A site that mixes exposed hydrophobic side chains with charged and polar ones sets a binder two tasks: it must cover the greasy surface, and it must avoid burying polar groups without partners. The target here, a Rap1a/Tai family immunity protein from Rhizobium, presented such a site, built mostly from helices. Variants of a 65-residue minibinder were ranked against it, each made from and compared with the best design so far, called the template. All structures and binding effects described here came from prediction rather than measurement.

Target sequence: MKRAILVSCAVLAASYANAMDAKELAGFCEKDISYAGAYISGFLDTWHENELAMVIVKNEVKEERAVKTIRQFVVGKFCIPPKANVALGIRVACDWVETHPEMGDIRASRAIFNAYNAAWPCIFDQ

Starting binder sequence: MEEFKNNPFYTEQDYKDALKIKKKYGFSPKLYAILVDAYKMIKDLLGDDFPPKTAKEFVDYIFEQ

Folding the sequences together gives this model.
Amino acid sequence: MKRAILVSCAVLAASYANAMDAKELAGFCEKDISYAGAYISGFLDTWHENELAMVIVKNEVKEERAVKTIRQFVVGKFCIPPKANVALGIRVACDWVETHPEMGDIRASRAIFNAYNAAWPCIFDQ
Amino acid sequence: MEEFKNNPFYTEQDYKDALKIKKKYGFSPKLYAILVDAYKMIKDLLGDDFPPKTAKEFVDYIFEQ
Repeated sequence: MKRAILVSCAVLAASYANAMDAKELAGFCEKDISYAGAYISGFLDTWHENELAMVIVKNEVKEERAVKTIRQFVVGKFCIPPKANVALGIRVACDWVETHPEMGDIRASRAIFNAYNAAWPCIFDQ
Repeated sequence: MEEFKNNPFYTEQDYKDALKIKKKYGFSPKLYAILVDAYKMIKDLLGDDFPPKTAKEFVDYIFEQ
């Protein structure tokens, strides 16, 4: 993928006004899984930092309902299993965007959120 | 309050609201900063589909229910 960096620079110049949408992510899942995986890994890195922030929340907020509500906004409505790895996260996200072409116009990050909500709902939300 | 000073991600209003939130709920500035960060991310993603207009309104919504 060394040549993808040069192509990405040209695409970057054209796309400063737009964030990636779900249709674009699905295309990368199909034709350039390394690029799609890099995007999805960035999402997971941010998610992990948000999970670490929940340590502070749990230490200071005593009401369990409030902690649960805050978690949904800080982390999301999904609970990734401890044994899931990044490769599984990439597969889950790519499978979702590839099977939901009708939602191709939403932001890719929103699509990944939807994919993980569907794959890994938290027990407390049920 | 040093979480808010010297940090361009936070506005003067974020700092003033952190003082009000600490007085009202007893939260550390670090906790409020986490909630401000979450608010800003959600508002950027959802726009008008996310009704709170400020981070303070978001916190009040959570804790005054």

Round 1 tested I34F in the binder's third helix. The starting design could not be placed reliably on the target, so Ile34 had no assignable partners. Predicted binding was weaker. The placement of the Phe34 variant was also uncertain, leaving no contacts to explain the loss.

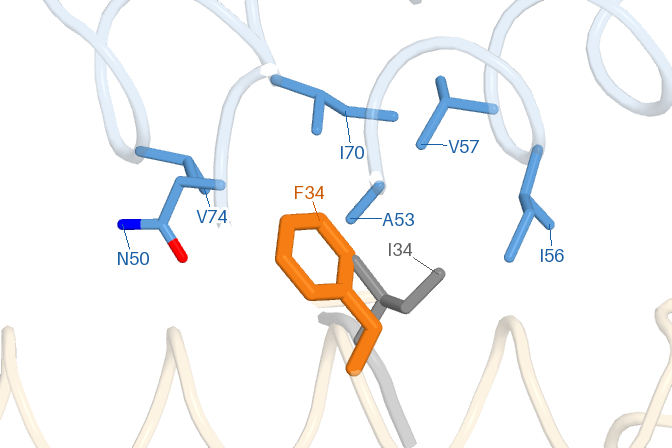
The I34F mutation, with the old side chain in gray, the new one in orange, and target residues Asn50, Ala53, Ile56, Val57, Ile70 and Val74 in blue. Dashes in these pictures mark polar contacts in a single prediction; a bond that most other predictions lack is treated as absent in the text.

Round 2 made K30R in the same helix, where the partners of Lys30 were likewise unknown. Predicted affinity was essentially unchanged, and the template stayed. Arginine preserved the positive charge, and the binding mode remained unresolved.

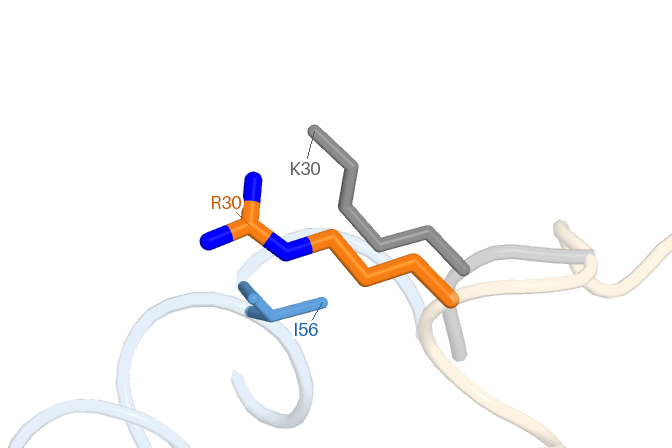
The K30R mutation beside target Ile56.

In round 3, L31P replaced the neighboring leucine, also without defined contacts. The variant was inferior by the score and still had no dependable placement. Proline lacks the amide hydrogen used in helical hydrogen bonding, so it may have disturbed helix 3.

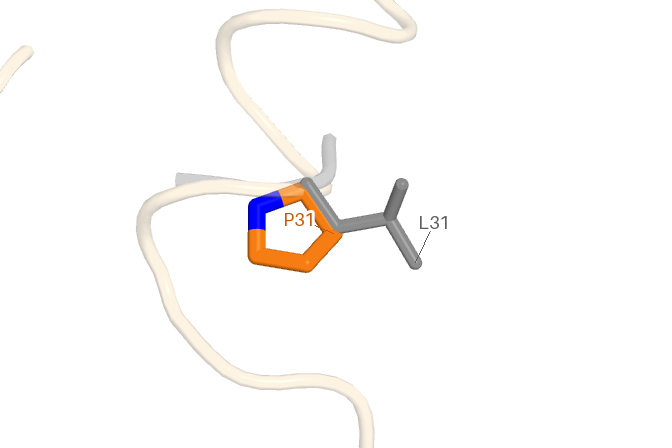
The L31P mutation, with the old binder laid onto the new pose and no target residue near enough to draw.

Round 4 tried I42L farther along helix 3, where Ile42 had no established partner. Predicted affinity decreased. Moving the branch point of this hydrophobic side chain did not settle the complex, and the cause of the decline was unclear.

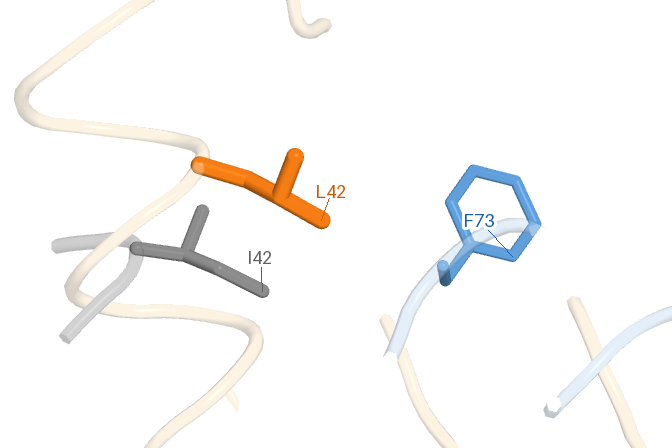
The I42L mutation near target Phe73.

Round 5 changed the same isoleucine, its contacts still undefined, to a polar amide with I42N. Predicted binding was far stronger, and the variant became the template. The binder now took a well-defined position, with Asn42 lying against target Phe73 and hydrogen bonding to its backbone. Neither the isoleucine nor the leucine side chain could make that bond, which probably helped fix the register of helix 3 on the target.

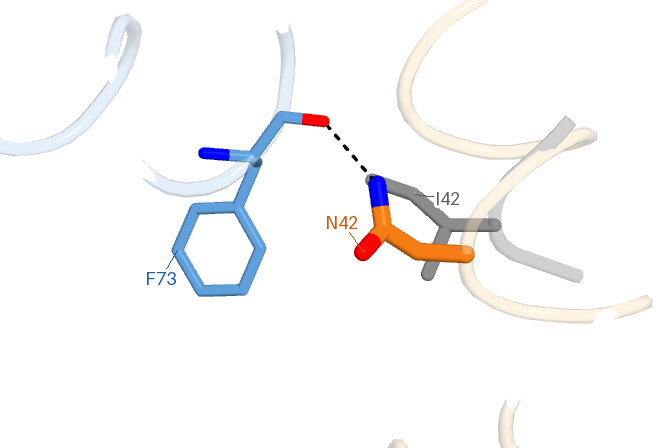
The I42N mutation near target Phe73.

Round 6 introduced F50I in the loop after helix 3, where Phe50 rested against target Phe73. Predicted affinity decreased, so phenylalanine was retained. Ile50 made no persistent contact, and binder Asp44 lost its salt bridge to target Arg107, although binder Ala38 gained packing with Phe73. The shorter, branched side chain apparently could not replace the contact between two aromatic rings.

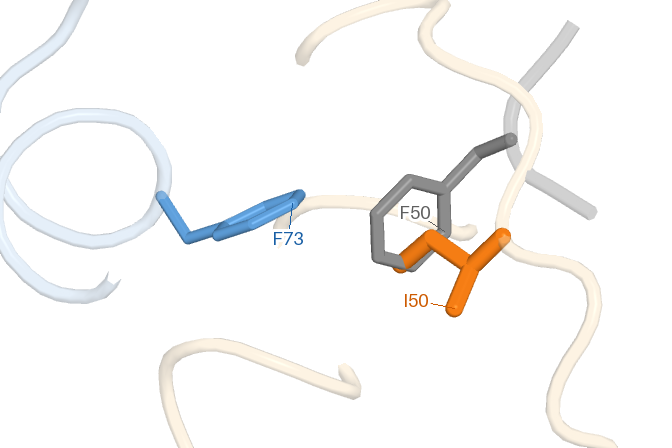
The F50I mutation shown with target Phe73.

Round 7 made L45M at a helix 3 position that touched target Arg110 and Phe113. The variant was superior by the score and was carried forward. Met45 kept both partners and added target Ser109, while a backbone hydrogen bond between binder Asp44 and target Arg107 disappeared. Methionine's longer, flexible chain probably fitted this patch more closely than leucine's forked tip.

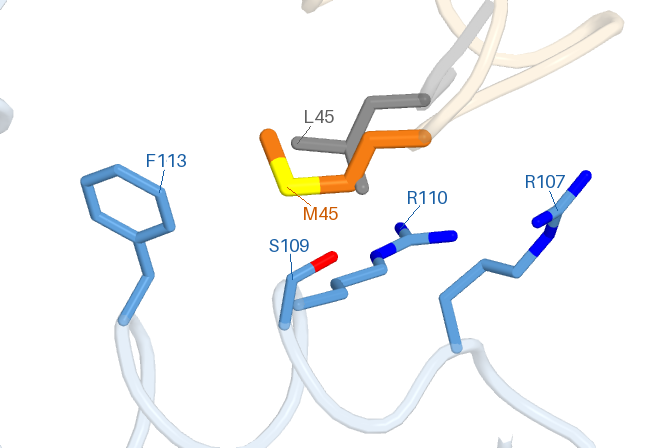
The L45M mutation among target Arg107, Ser109, Arg110 and Phe113.

In round 8, L46Y replaced the adjacent leucine, which lay against target Arg110. Predicted affinity increased, and Tyr46 joined the template. It contacted the same arginine, and the backbone hydrogen bond between binder Asp44 and target Arg107 returned. An electron-rich ring can interact favorably with arginine's flat, charged guanidinium group, a plausible advantage over leucine.

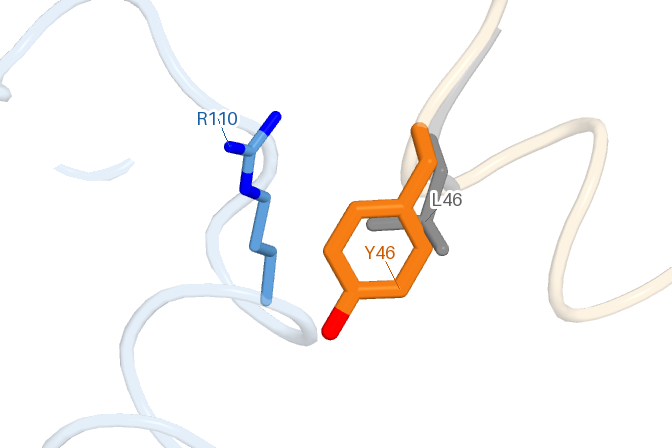
The L46Y mutation beside target Arg110.

Round 9 tested I34V. In the now well-defined complex, binder Ile34 touched target Ala53, Ile56 and Val57. Predicted binding was about as strong as before, and the template kept isoleucine. Val34 reached only Ala53, suggesting that the other contacts contributed little at this position.

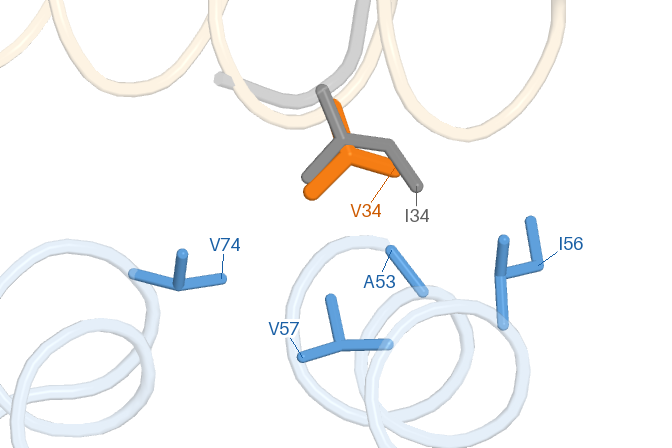
The I34V mutation with target Ala53, Ile56, Val57 and Val74.

Round 10 used N42G to remove the side chain that lay against target Phe73 and bonded to its backbone. Predicted binding was far weaker. Gly42 only grazed Phe73. Binder Tyr46 gained contact with that ring, but binder Ile34, Met41 and Asp49 lost their respective interactions with target Val57, Val74 and Arg110. These scattered losses supported the idea that Asn42 anchored the helix, though glycine's flexibility may also have contributed.

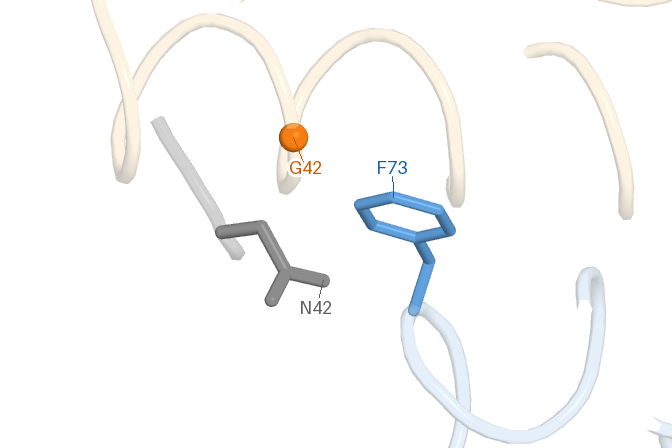
The N42G mutation near target Phe73.

Round 11 combined S28P+F58N. Binder Ser28, in a loop, had hydrogen bonded to target Glu60 through both backbone and side chain, while Phe58 in helix 4 touched target Phe73. Predicted affinity decreased sharply. Pro28 had no lasting contact, and Asn58 still met Phe73, but the binder shifted. Its Met41 picked up target Thr46 and Glu49, and its Asn42 bonded to target Asn50, while its Lys30, Ile34 and Leu35 left target Ile56, Val57 and Ile70, respectively. Losing the loop's hydrogen bonds, the aromatic ring or both could have caused the slip.

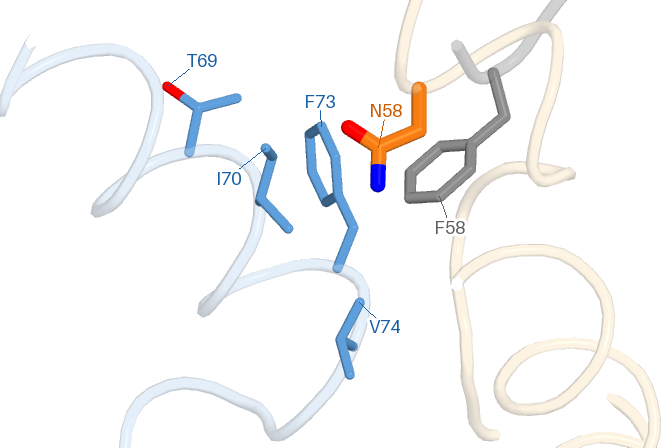
The F58N mutation with target Thr69, Ile70, Phe73 and Val74.

In round 12, A38H enlarged a helix 3 residue that only brushed target Phe73 and Val74. The variant was comparable by the score and was not adopted. His38 packed against target Asn50 and Val74 and hydrogen bonded to Asn50. However, binder Met41 lost Val74, and binder Asp44 lost its backbone hydrogen bond with target Arg107, so the gains and losses may have canceled.

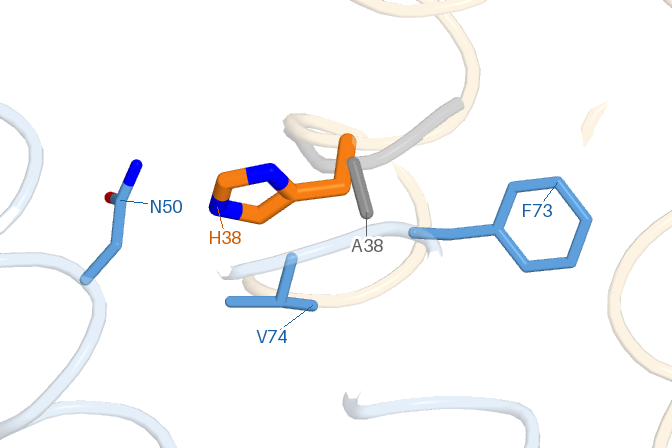
The A38H mutation among target Asn50, Phe73 and Val74.

Round 13 made F58Y, adding a hydroxyl to the helix 4 ring that contacted target Phe73. Predicted binding was much weaker, and the binder could no longer be placed with confidence. No new contacts could be read, but the hydroxyl may have been crowded or buried without a partner. A preference for a nonpolar ring would also fit the earlier result with Asn58.

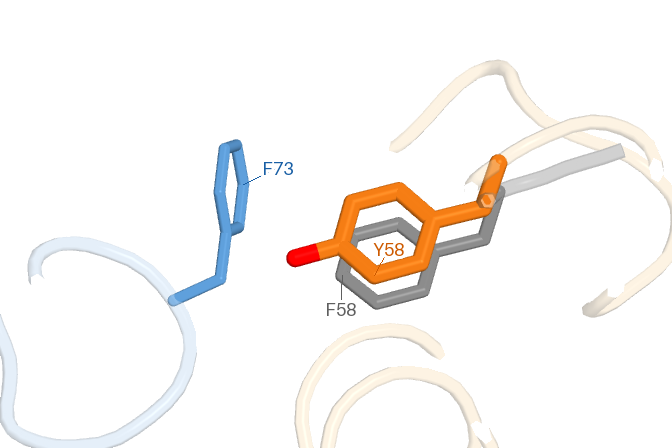
The F58Y mutation beside target Phe73.

Round 14 paired A18M+Y46F. Ala18 in helix 2 had no regular contact with the target, whereas Tyr46 lay against target Arg110. The pair was inferior by the score. Met18 stayed off the interface and Phe46 still touched Arg110, so the contacts did not explain the decline. Either the missing hydroxyl or the extra bulk within the binder might have been responsible.

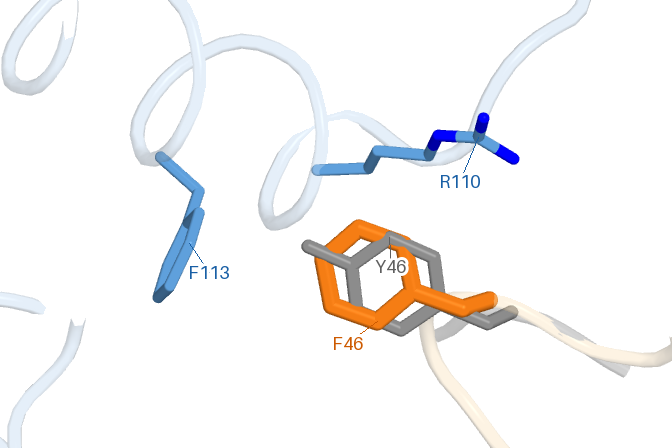
The Y46F mutation with target Arg110 and Phe113.

Round 15 tested Y32L+D49E. Tyr32 in helix 3 had no consistent target partner, and Asp49 in the following loop formed a salt bridge with target Arg110. Predicted binding was stronger, and both mutations entered the template. Leu32 remained off the interface and binder Glu49 kept the bridge, while binder Met41 gained target Phe113 and binder Ile62 gained target Thr69. The longer acid may have let the binder settle more closely, or Leu32 may have adjusted its internal packing; neither was tested alone.

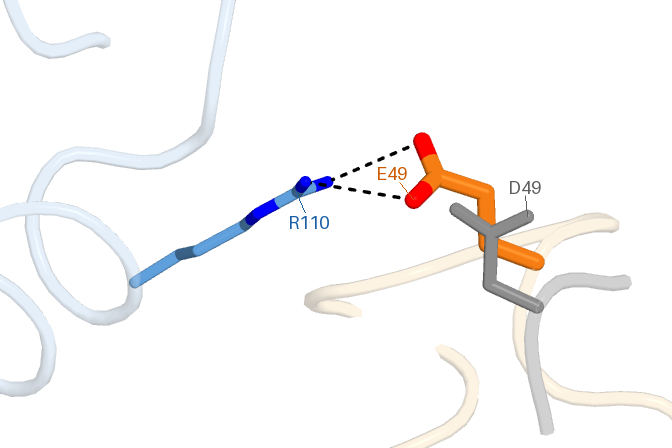
The D49E mutation beside target Arg110.

In round 16, L35A+E49R changed a helix 3 leucine that touched target Ile70 and the loop glutamate paired with target Arg110. Predicted affinity decreased steeply, and no reliable complex emerged. Shortening the leucine would remove hydrophobic cover, and reversing the charge would replace attraction with repulsion. Both were plausible causes, but their shares could not be separated.

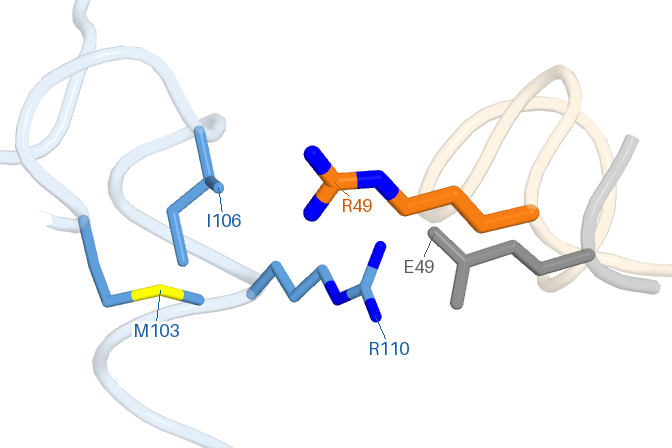
The E49R mutation with target Met103, Ile106 and Arg110.

Round 17 introduced L31N where the binder's leucine rested on target Val57 and Glu60. The variant was far inferior by the score, and its position on the target became uncertain. Asparagine is a poor partner for valine and a weaker helix former than leucine. Together with the earlier proline result, this suggested that position 31 needed a hydrophobic residue suited to a helix.

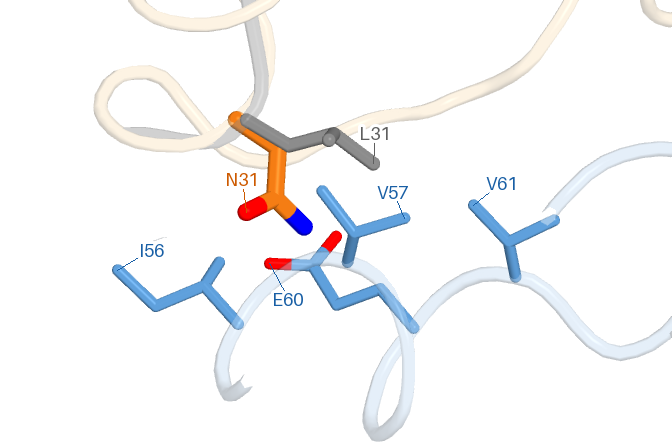
The L31N variant laid onto the earlier design's pose, with target Ile56, Val57, Glu60 and Val61.

Round 18 made S28N at the loop serine whose backbone and side chain bonded to target Glu60. Predicted affinity held roughly level, so serine stayed. Asn28 kept a hydrogen bond to Glu60, though not the backbone one. Binder Leu31 traded target Glu60 for Val61, and binder Met41 lost target Phe113. A side-chain donor, which proline lacked, appeared sufficient here.

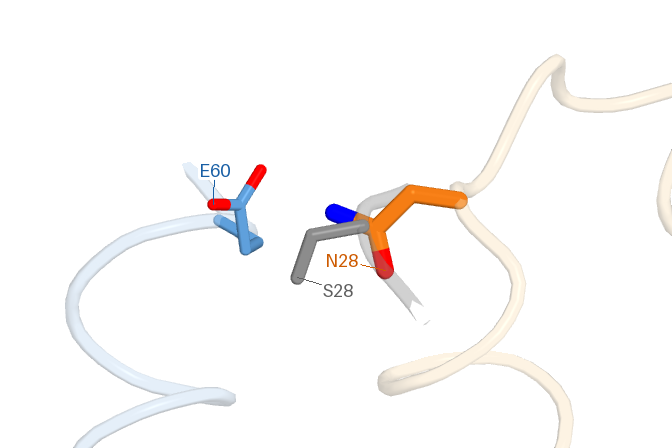
The S28N mutation beside target Glu60.

The best design overall was the template from round 15, carrying Y32L+I42N+L45M+L46Y+D49E. Its predicted binding was far stronger than that of the start, and its interface was modelled with confidence.

Final binder sequence: MEEFKNNPFYTEQDYKDALKIKKKYGFSPKLLAILVDAYKMNKDMYGDEFPPKTAKEFVDYIFEQ

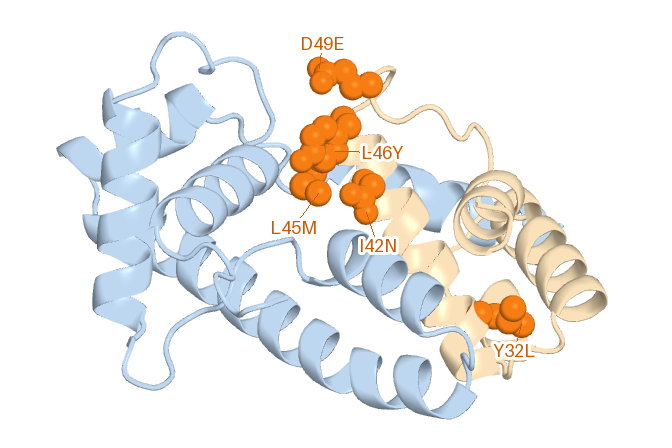
The whole final complex, with the target in pale blue, the binder in pale orange, and side chains that differ from the start as orange spheres.

The predictions favored a binder organized around target Phe73, with Asn42 bonding to its backbone and binder Phe50, Phe58 and Tyr61 gathered against it. They also favored hydrophobic cover nearby: binder Leu31 and Ile34 on the target helix bearing Val57, and binder Leu35, Ile62 and Phe63 around target Ile70. The roles of binder positions 61 to 63 rested on modelled contacts alone, and Leu35 was changed only in a pair.

Around target Arg110, the preferred set was a flexible methionine at binder position 45, tyrosine at 46 and an acid at 49, with binder Asp44 pairing with target Arg107. Target Glu60 was served by a small hydrogen-bond donor at binder position 28. Valine at 34 and histidine at 38 were tolerated without predicted benefit. The predictions argued against aliphatic residues or glycine at 42, proline or asparagine at 31, loss of the ring at 50 and added polarity at 58. With less certainty, because each came with a second mutation, they also disfavored proline at 28, alanine at 35 and a positive charge at 49.